Researcher: The target is a WIYLD domain-containing protein from Glycine subgen. Soja: MHGITHMDAALDAMRPLGFRTQLILRTVNELLDELLQVYGGNQGWCFIEEAYYKLLMEALLSKQQGSAEYKVGMELTK

The starting nanobody, numbered sequentially along its chain, is: QLQLVETGGGLVKPGGSLRLSCVVSGFTDSAGLDAWVRQAPGKELEWVSSIFLDDGHTYYEDSVKGRFTISTDNAKNTLYLQMSSLKPEDTAVYYCARLEVSYTPRVYWGQGTQVTVSS

Predicted structure:
């Protein structure tokens, strides 16, 4: 039995919620890149995982709503 | 844009206490985390503490556990770091940071506030 990677665990946690594999992979990588600024090294997985994947799930949810940032009307509510 | 402004730094004797504040203004996301990060003279940035925006779970670097407390006041859009039992090695510029996670995750930084712990 080989060990499970952090990415494997994230996929196992997020796929049952309906997120596609490629979306999960991309979003994790984006999060890790930003978390590096705050934590240094590879400590970002601790924050992705200890929050029970909360940050990852919220980022994935926003991406699935893809058109939300394209709602020009909300930005034009003057 | 989103702006973070720290206040509350200063000179304090070993064993003393200090409370840092970080006021957040501008457009905000409901998901993400706030953090305190410090940089001692000539050193790399060192993460100190984080708090999650939606549920308030907190995390601390080992060297500050039991001495520092991170908190928020959402009514004032303010992040706090209560520091006690301060030691000379806590001397640093302290930055607040916010990670927002909608669409493309992004970190926003404050300008920093100096904390000096010295006799």
């Amino acid at each position: 039995m080989h060990g499970i990677t952090h990415m494997d665990a994230a996929l196992d946690a997020m796929r049952p919620l309906g997120f596609r594999t490629q979306l999960i992979l991309r979003t994790v990588n984006e999060l890790l890149d930003e978390l590096l600024q705050v934590y240094g090294g590879n400590q970002g997985w601790c924050f992705i995982e200890e929050a029970y994947y909360k940050l990852l799930m919220e980022a994935l949810l926003s991406k699935q709503q893809g058109s939300a940032e394209y709602k020009v009307g909300m930005e034009l509510t003057k | 844009q989103l702006q973070l402004v720290e206040t509350g730094g200063g000179l304090v004797k070993p064993g003393g206490s200090l409370r840092l504040s970080c006021v957040v203004s501008g457009f905000t996301d409901s998901a993400g985390l706030d953090a305190w990060v410090r940089q001692a003279p000539g050193k790399e940035l060192e993460w100190v503490s984080s708090i999650f925006l939606d549920d308030g779970h907190t995390y601390y670097e080992d060297s500050v556990k039991g001495r520092f407390t991170i908190s928020t006041d959402n009514a004032k859009n303010t992040l706090y770091l209560q520091m006690s039992s301060l030691k000379p090695e806590d001397t640093a510029v302290y930055y607040c940071a916010r990670l927002e996670v909608s669409y493309t995750p992004r970190v926003y930084w404050g300008q920093g506030t100096q904390v000096t712990v010295s006799s």

Modeller: All structures and binding changes here are computed predictions, not measurements.

Researcher: What does P105H, in the binder's CDR3, do?

Modeller: Predicted affinity falls sharply. The proline rests against target E30 and L31, whereas the histidine variant cannot be placed on the target with confidence. Proline's compact ring may both fit this helix surface and hold the loop in shape.

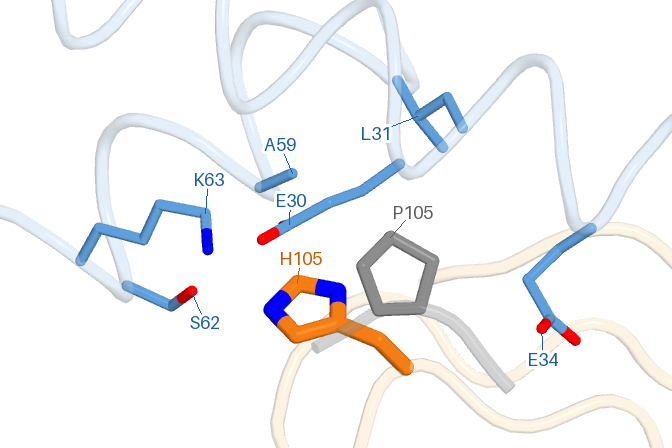
P105H overlaid on the earlier pose near target E30 and L31, with the old side chain gray, the new one orange and target residues blue. Each close-up shows one of several predicted models, with close polar atoms joined by dashes; the text follows the consensus of the predictions, so the two can differ.

Researcher: And P105K?

Modeller: It brings a large fall in predicted affinity. Lysine could in principle pair with target E30, but no reliable binding arrangement emerges to replace the proline's packing.

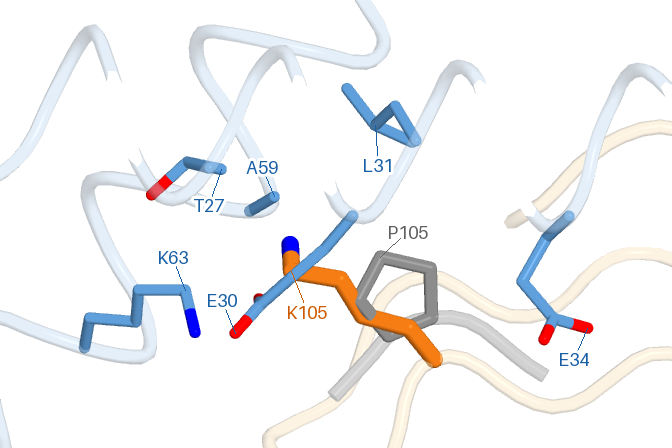
P105K overlaid on the earlier pose, beside target E30, L31 and E34.

Researcher: What about P105R?

Modeller: Again predicted affinity falls steeply, with no dependable pose. Arginine's charge and reach apparently cannot substitute for proline's fit against target E30 and L31. The starting design remains the incumbent.

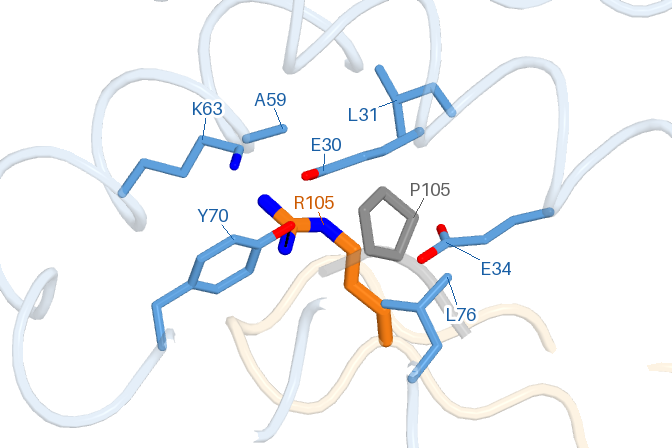
P105R with target E30, L31, E34 and K63.

Researcher: What happens with V107F, also in CDR3?

Modeller: Predicted affinity rises, and this variant becomes the incumbent. Phenylalanine keeps valine's backbone hydrogen bond to target E34 and its packing against E34 and V38, and also reaches L35. Covering more of this hydrophobic helix face probably helps. Among the shifts elsewhere, binder L33 settles against target Y39 and F47, while binder W109 loses its hydrogen bond to target Q37.

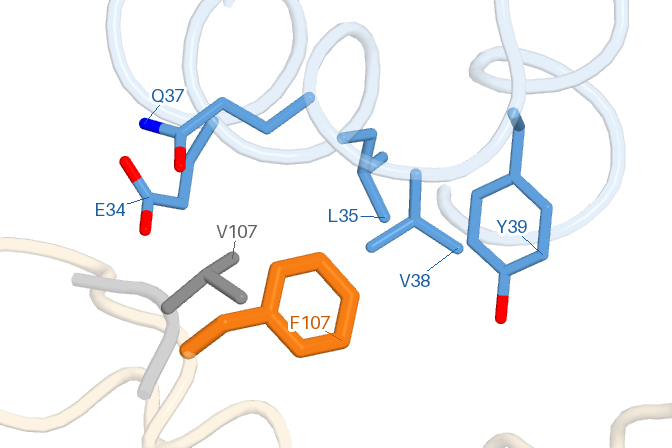
V107F with target E34, L35 and V38.

Researcher: How does L33Y in CDR1 fare?

Modeller: Predicted affinity falls a long way. Leucine lies against the target's aromatic Y39 and F47, and with tyrosine the complex becomes uncertain. The space may be too tight for the ring, or unsuited to its hydroxyl.

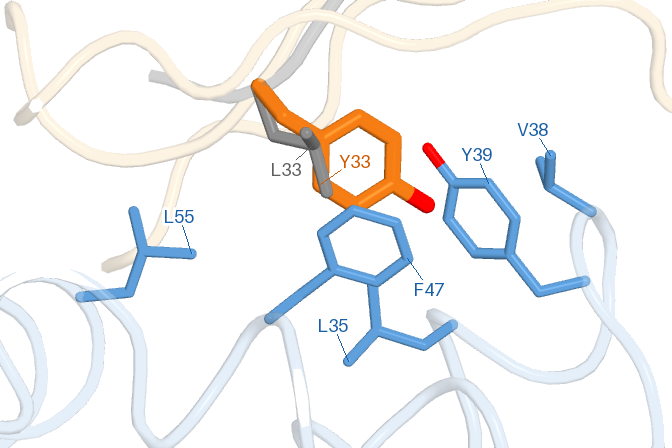
L33Y overlaid on the earlier pose, beside target Y39 and F47.

Researcher: What does P105K do now that the binder carries F107?

Modeller: The fall in predicted affinity is still large. Proline's contact with target E30 and L31 gives way to no credible pose, so the nearby phenylalanine does not rescue this mutation.

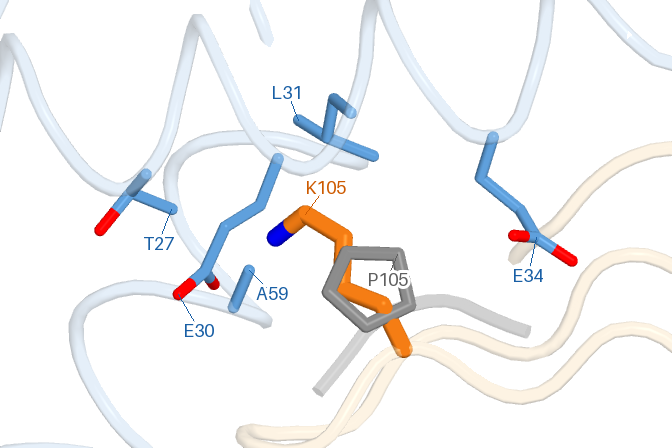
P105K overlaid on the earlier pose, near target T27, E30 and L31.

Researcher: And S102Y in CDR3?

Modeller: This mutation raises predicted affinity and joins F107 in the incumbent. Serine only grazes target S62, while tyrosine packs against it. The broader side chain plausibly adds useful contact, even though binder H57 loses its packing against target E50.

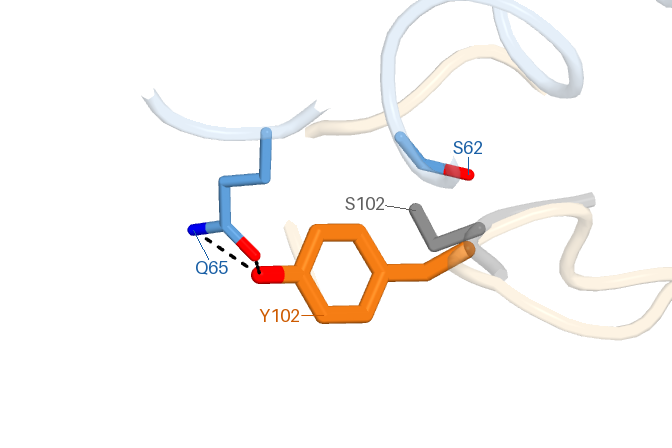
S102Y with target S62 and Q65.

Researcher: What about its neighbour, Y103R?

Modeller: Predicted affinity falls. The backbone hydrogen bonds to target S62 and K63 survive, but tyrosine's packing against both is exchanged for a hydrogen bond to the backbone of target G66. A bond from a flexible side chain to a loop may be worth less than the ring's contact with the helix.

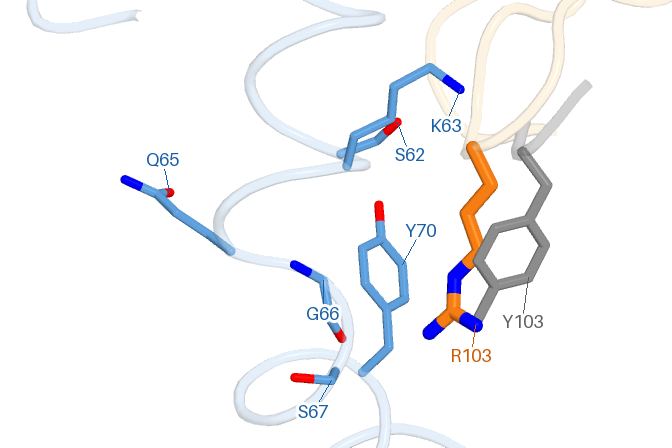
Y103R with target S62, K63 and G66.

Researcher: How does F107T compare with the incumbent?

Modeller: Its predicted affinity is lower. Threonine keeps the backbone hydrogen bond to target E34 and adds one through its side chain, but gives up the packing against E34, L35 and V38. This suggests that covering the hydrophobic patch matters more than the extra polar bond.

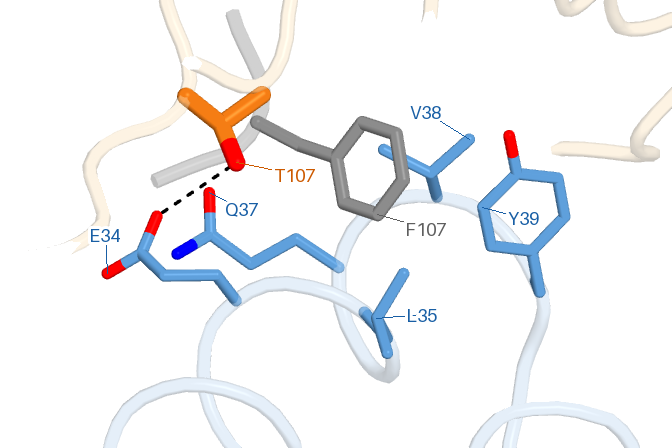
F107T with target E34, L35 and V38.

Researcher: What comes of G32A in CDR1?

Modeller: Predicted affinity drops sharply. Glycine just brushes target L55, and alanine only brushes L55 and E58, so the local contacts do not explain it. Elsewhere, binder L33, F52 and Y102 lose packing against target F47, K54 and S62 respectively, and binder D54 nears the like-charged target E58, though some new packing forms too. Glycine may permit a backbone shape that alanine disturbs.

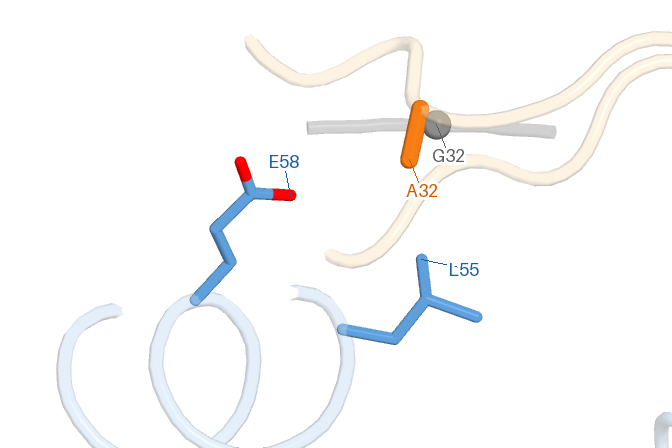
G32A with target L55 and E58.

Researcher: Back in CDR3, what does F107N do?

Modeller: It causes a steep fall in predicted affinity. Where phenylalanine covers target E34, L35 and V38, asparagine yields no trustworthy placement. A small polar amide is probably a poor partner for leucine and valine.

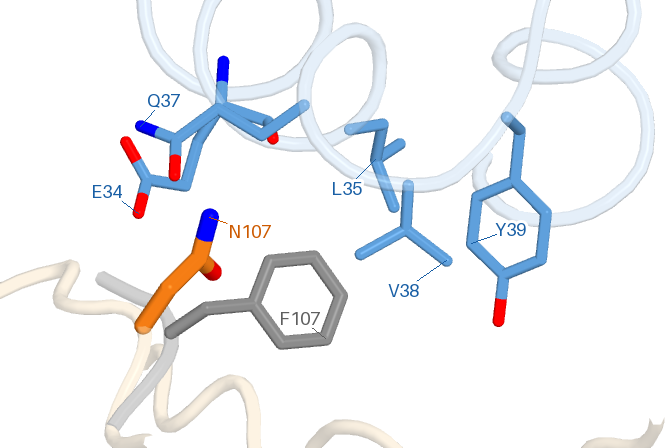
F107N overlaid on the earlier pose, beside target E34, L35 and V38.

Researcher: And V101W, in the same loop?

Modeller: Predicted affinity falls heavily. Valine nestles against target L55, E58 and A59, and the tryptophan variant has no well-defined binding mode. Both residues are hydrophobic, so size is the likelier problem.

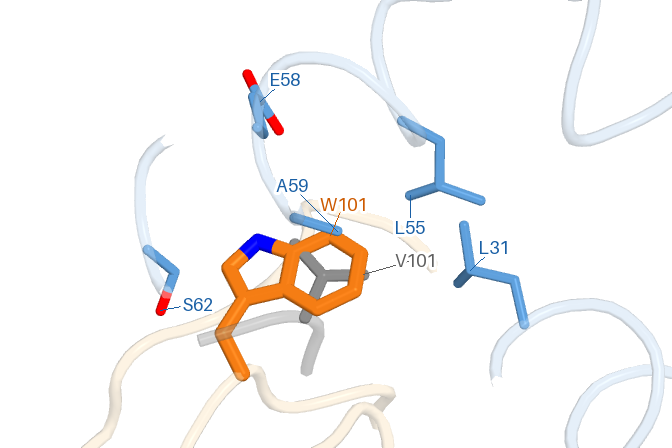
V101W with target L55, E58 and A59.

Researcher: How does P105R fare alongside the binder's Y102 and F107?

Modeller: As before, predicted affinity falls sharply, and proline's packing against target E30 and L31 is replaced by an uncertain pose. Every replacement tried here is larger, more polar and less constrained, so these possible causes cannot be separated.

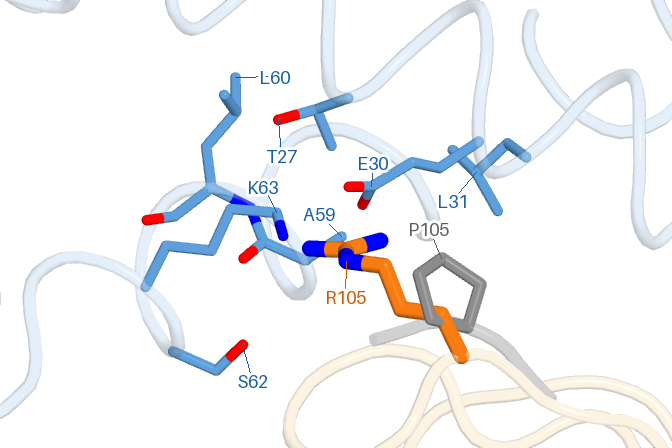
P105R overlaid on the earlier pose, near target E30, L31 and K63.

Researcher: What about F52N in CDR2?

Modeller: There is a large fall in predicted affinity. The incumbent's ring lies against target E50, K54 and L55, while the asparagine variant cannot be positioned reliably. The amide presumably lacks the broad nonpolar surface that suits leucine and the carbon stems of those charged residues.

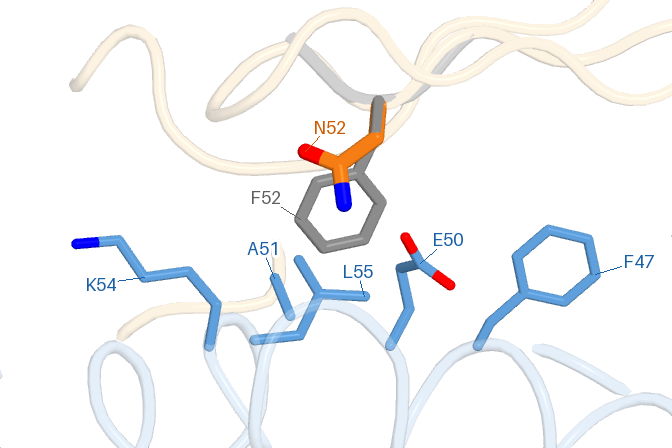
F52N overlaid on the earlier pose, beside target F47, E50, K54 and L55.

Researcher: What if F107V restores the starting residue?

Modeller: Predicted affinity falls. Valine retains the backbone hydrogen bond to target E34 and the packing against E34 and V38, but no longer reaches L35. Binder W109 regains its hydrogen bond to target Q37 without making up the difference, which supports the idea that phenylalanine's reach is what helps.

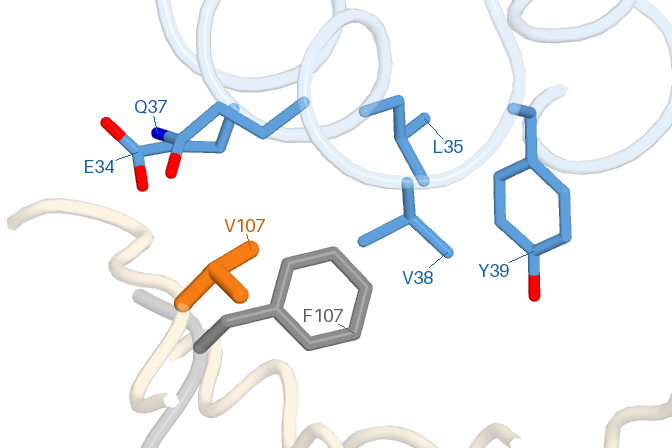
F107V with target E34, L35, Q37 and V38.

Researcher: What is the effect of Y59E in CDR2?

Modeller: It lowers predicted affinity. Tyrosine packs against target F47 and E50 and hydrogen bonds to E50. Glutamate still touches F47, but loses that bond and puts a negative charge beside E50. Repulsion and lost contact probably both contribute.

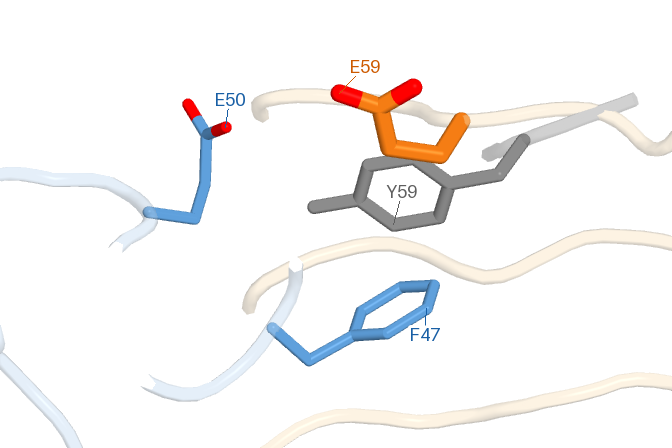
Y59E with target F47 and E50.

Researcher: And D55H, also in CDR2?

Modeller: Predicted affinity rises, making this variant the incumbent. Aspartate sits close to the similarly negative target E50, whereas histidine hydrogen bonds to it and packs against it. Binder H57 also regains its packing against E50, and binder F52 trades target K54 for F47. The gain plausibly comes from replacing a repulsion with a favorable contact, which need not require a charged histidine.

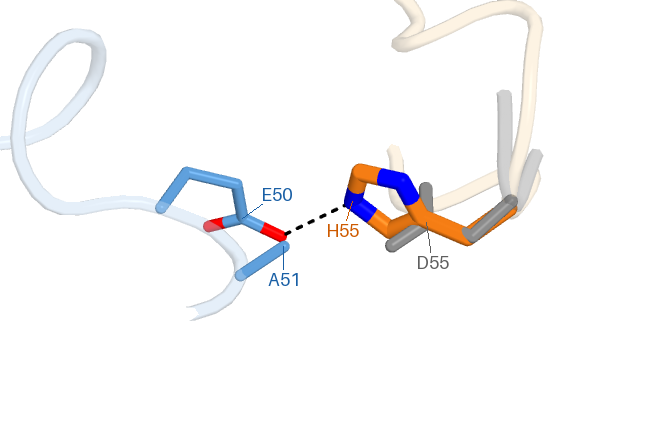
D55H with target E50 and A51.

Researcher: Which design is best overall?

Modeller: The one carrying D55H, S102Y and V107F. Its predicted affinity is far above that of the start, and its interface is modelled with moderate confidence. Its sequence is: QLQLVETGGGLVKPGGSLRLSCVVSGFTDSAGLDAWVRQAPGKELEWVSSIFLDHGHTYYEDSVKGRFTISTDNAKNTLYLQMSSLKPEDTAVYYCARLEVYYTPRFYWGQGTQVTVSS

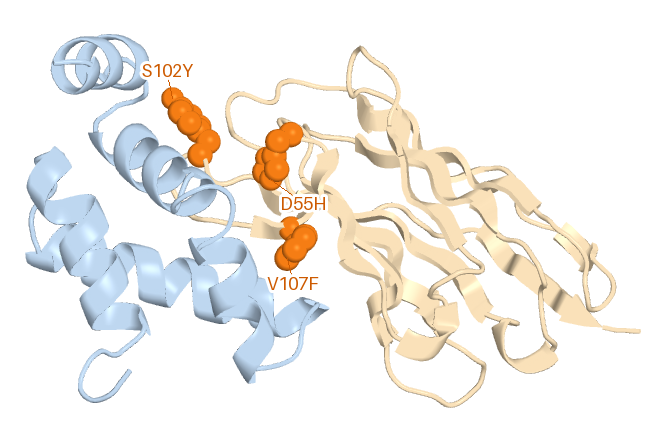
The whole final complex, with the target pale blue, the binder pale orange and the side chains from D55H, S102Y and V107F as orange spheres.

Researcher: So what does this target want from a binder?

Modeller: The predictions favor nonpolar side chains sized to each site. Binder position 107 does best with phenylalanine across target E34, L35 and V38, and position 52 prefers its aromatic ring to a small amide. Elsewhere the more compact residues are favored: binder L33 against target Y39 and F47, V101 against target E58 and A59, and P105 against target E30 and L31. Binder position 32 favors glycine, perhaps for loop shape.

Near target S62 and K63, the predictions favor tyrosines at binder positions 102 and 103, although Y103 holds on through its backbone in the final model. Around target E50 they favor hydrogen bond donors, supplied by binder H55, H57 and Y59. Binder D54 forms a salt bridge with target K54, and binder W47, S50 and W109 cover the target's V38 and Y39 patch, but no variant tests these positions.

The changes to avoid, on these predictions, are acidic side chains beside target E50, added bulk at binder positions 32, 33 and 101, large polar or basic replacements for P105, and trading aromatic packing for an extra hydrogen bond.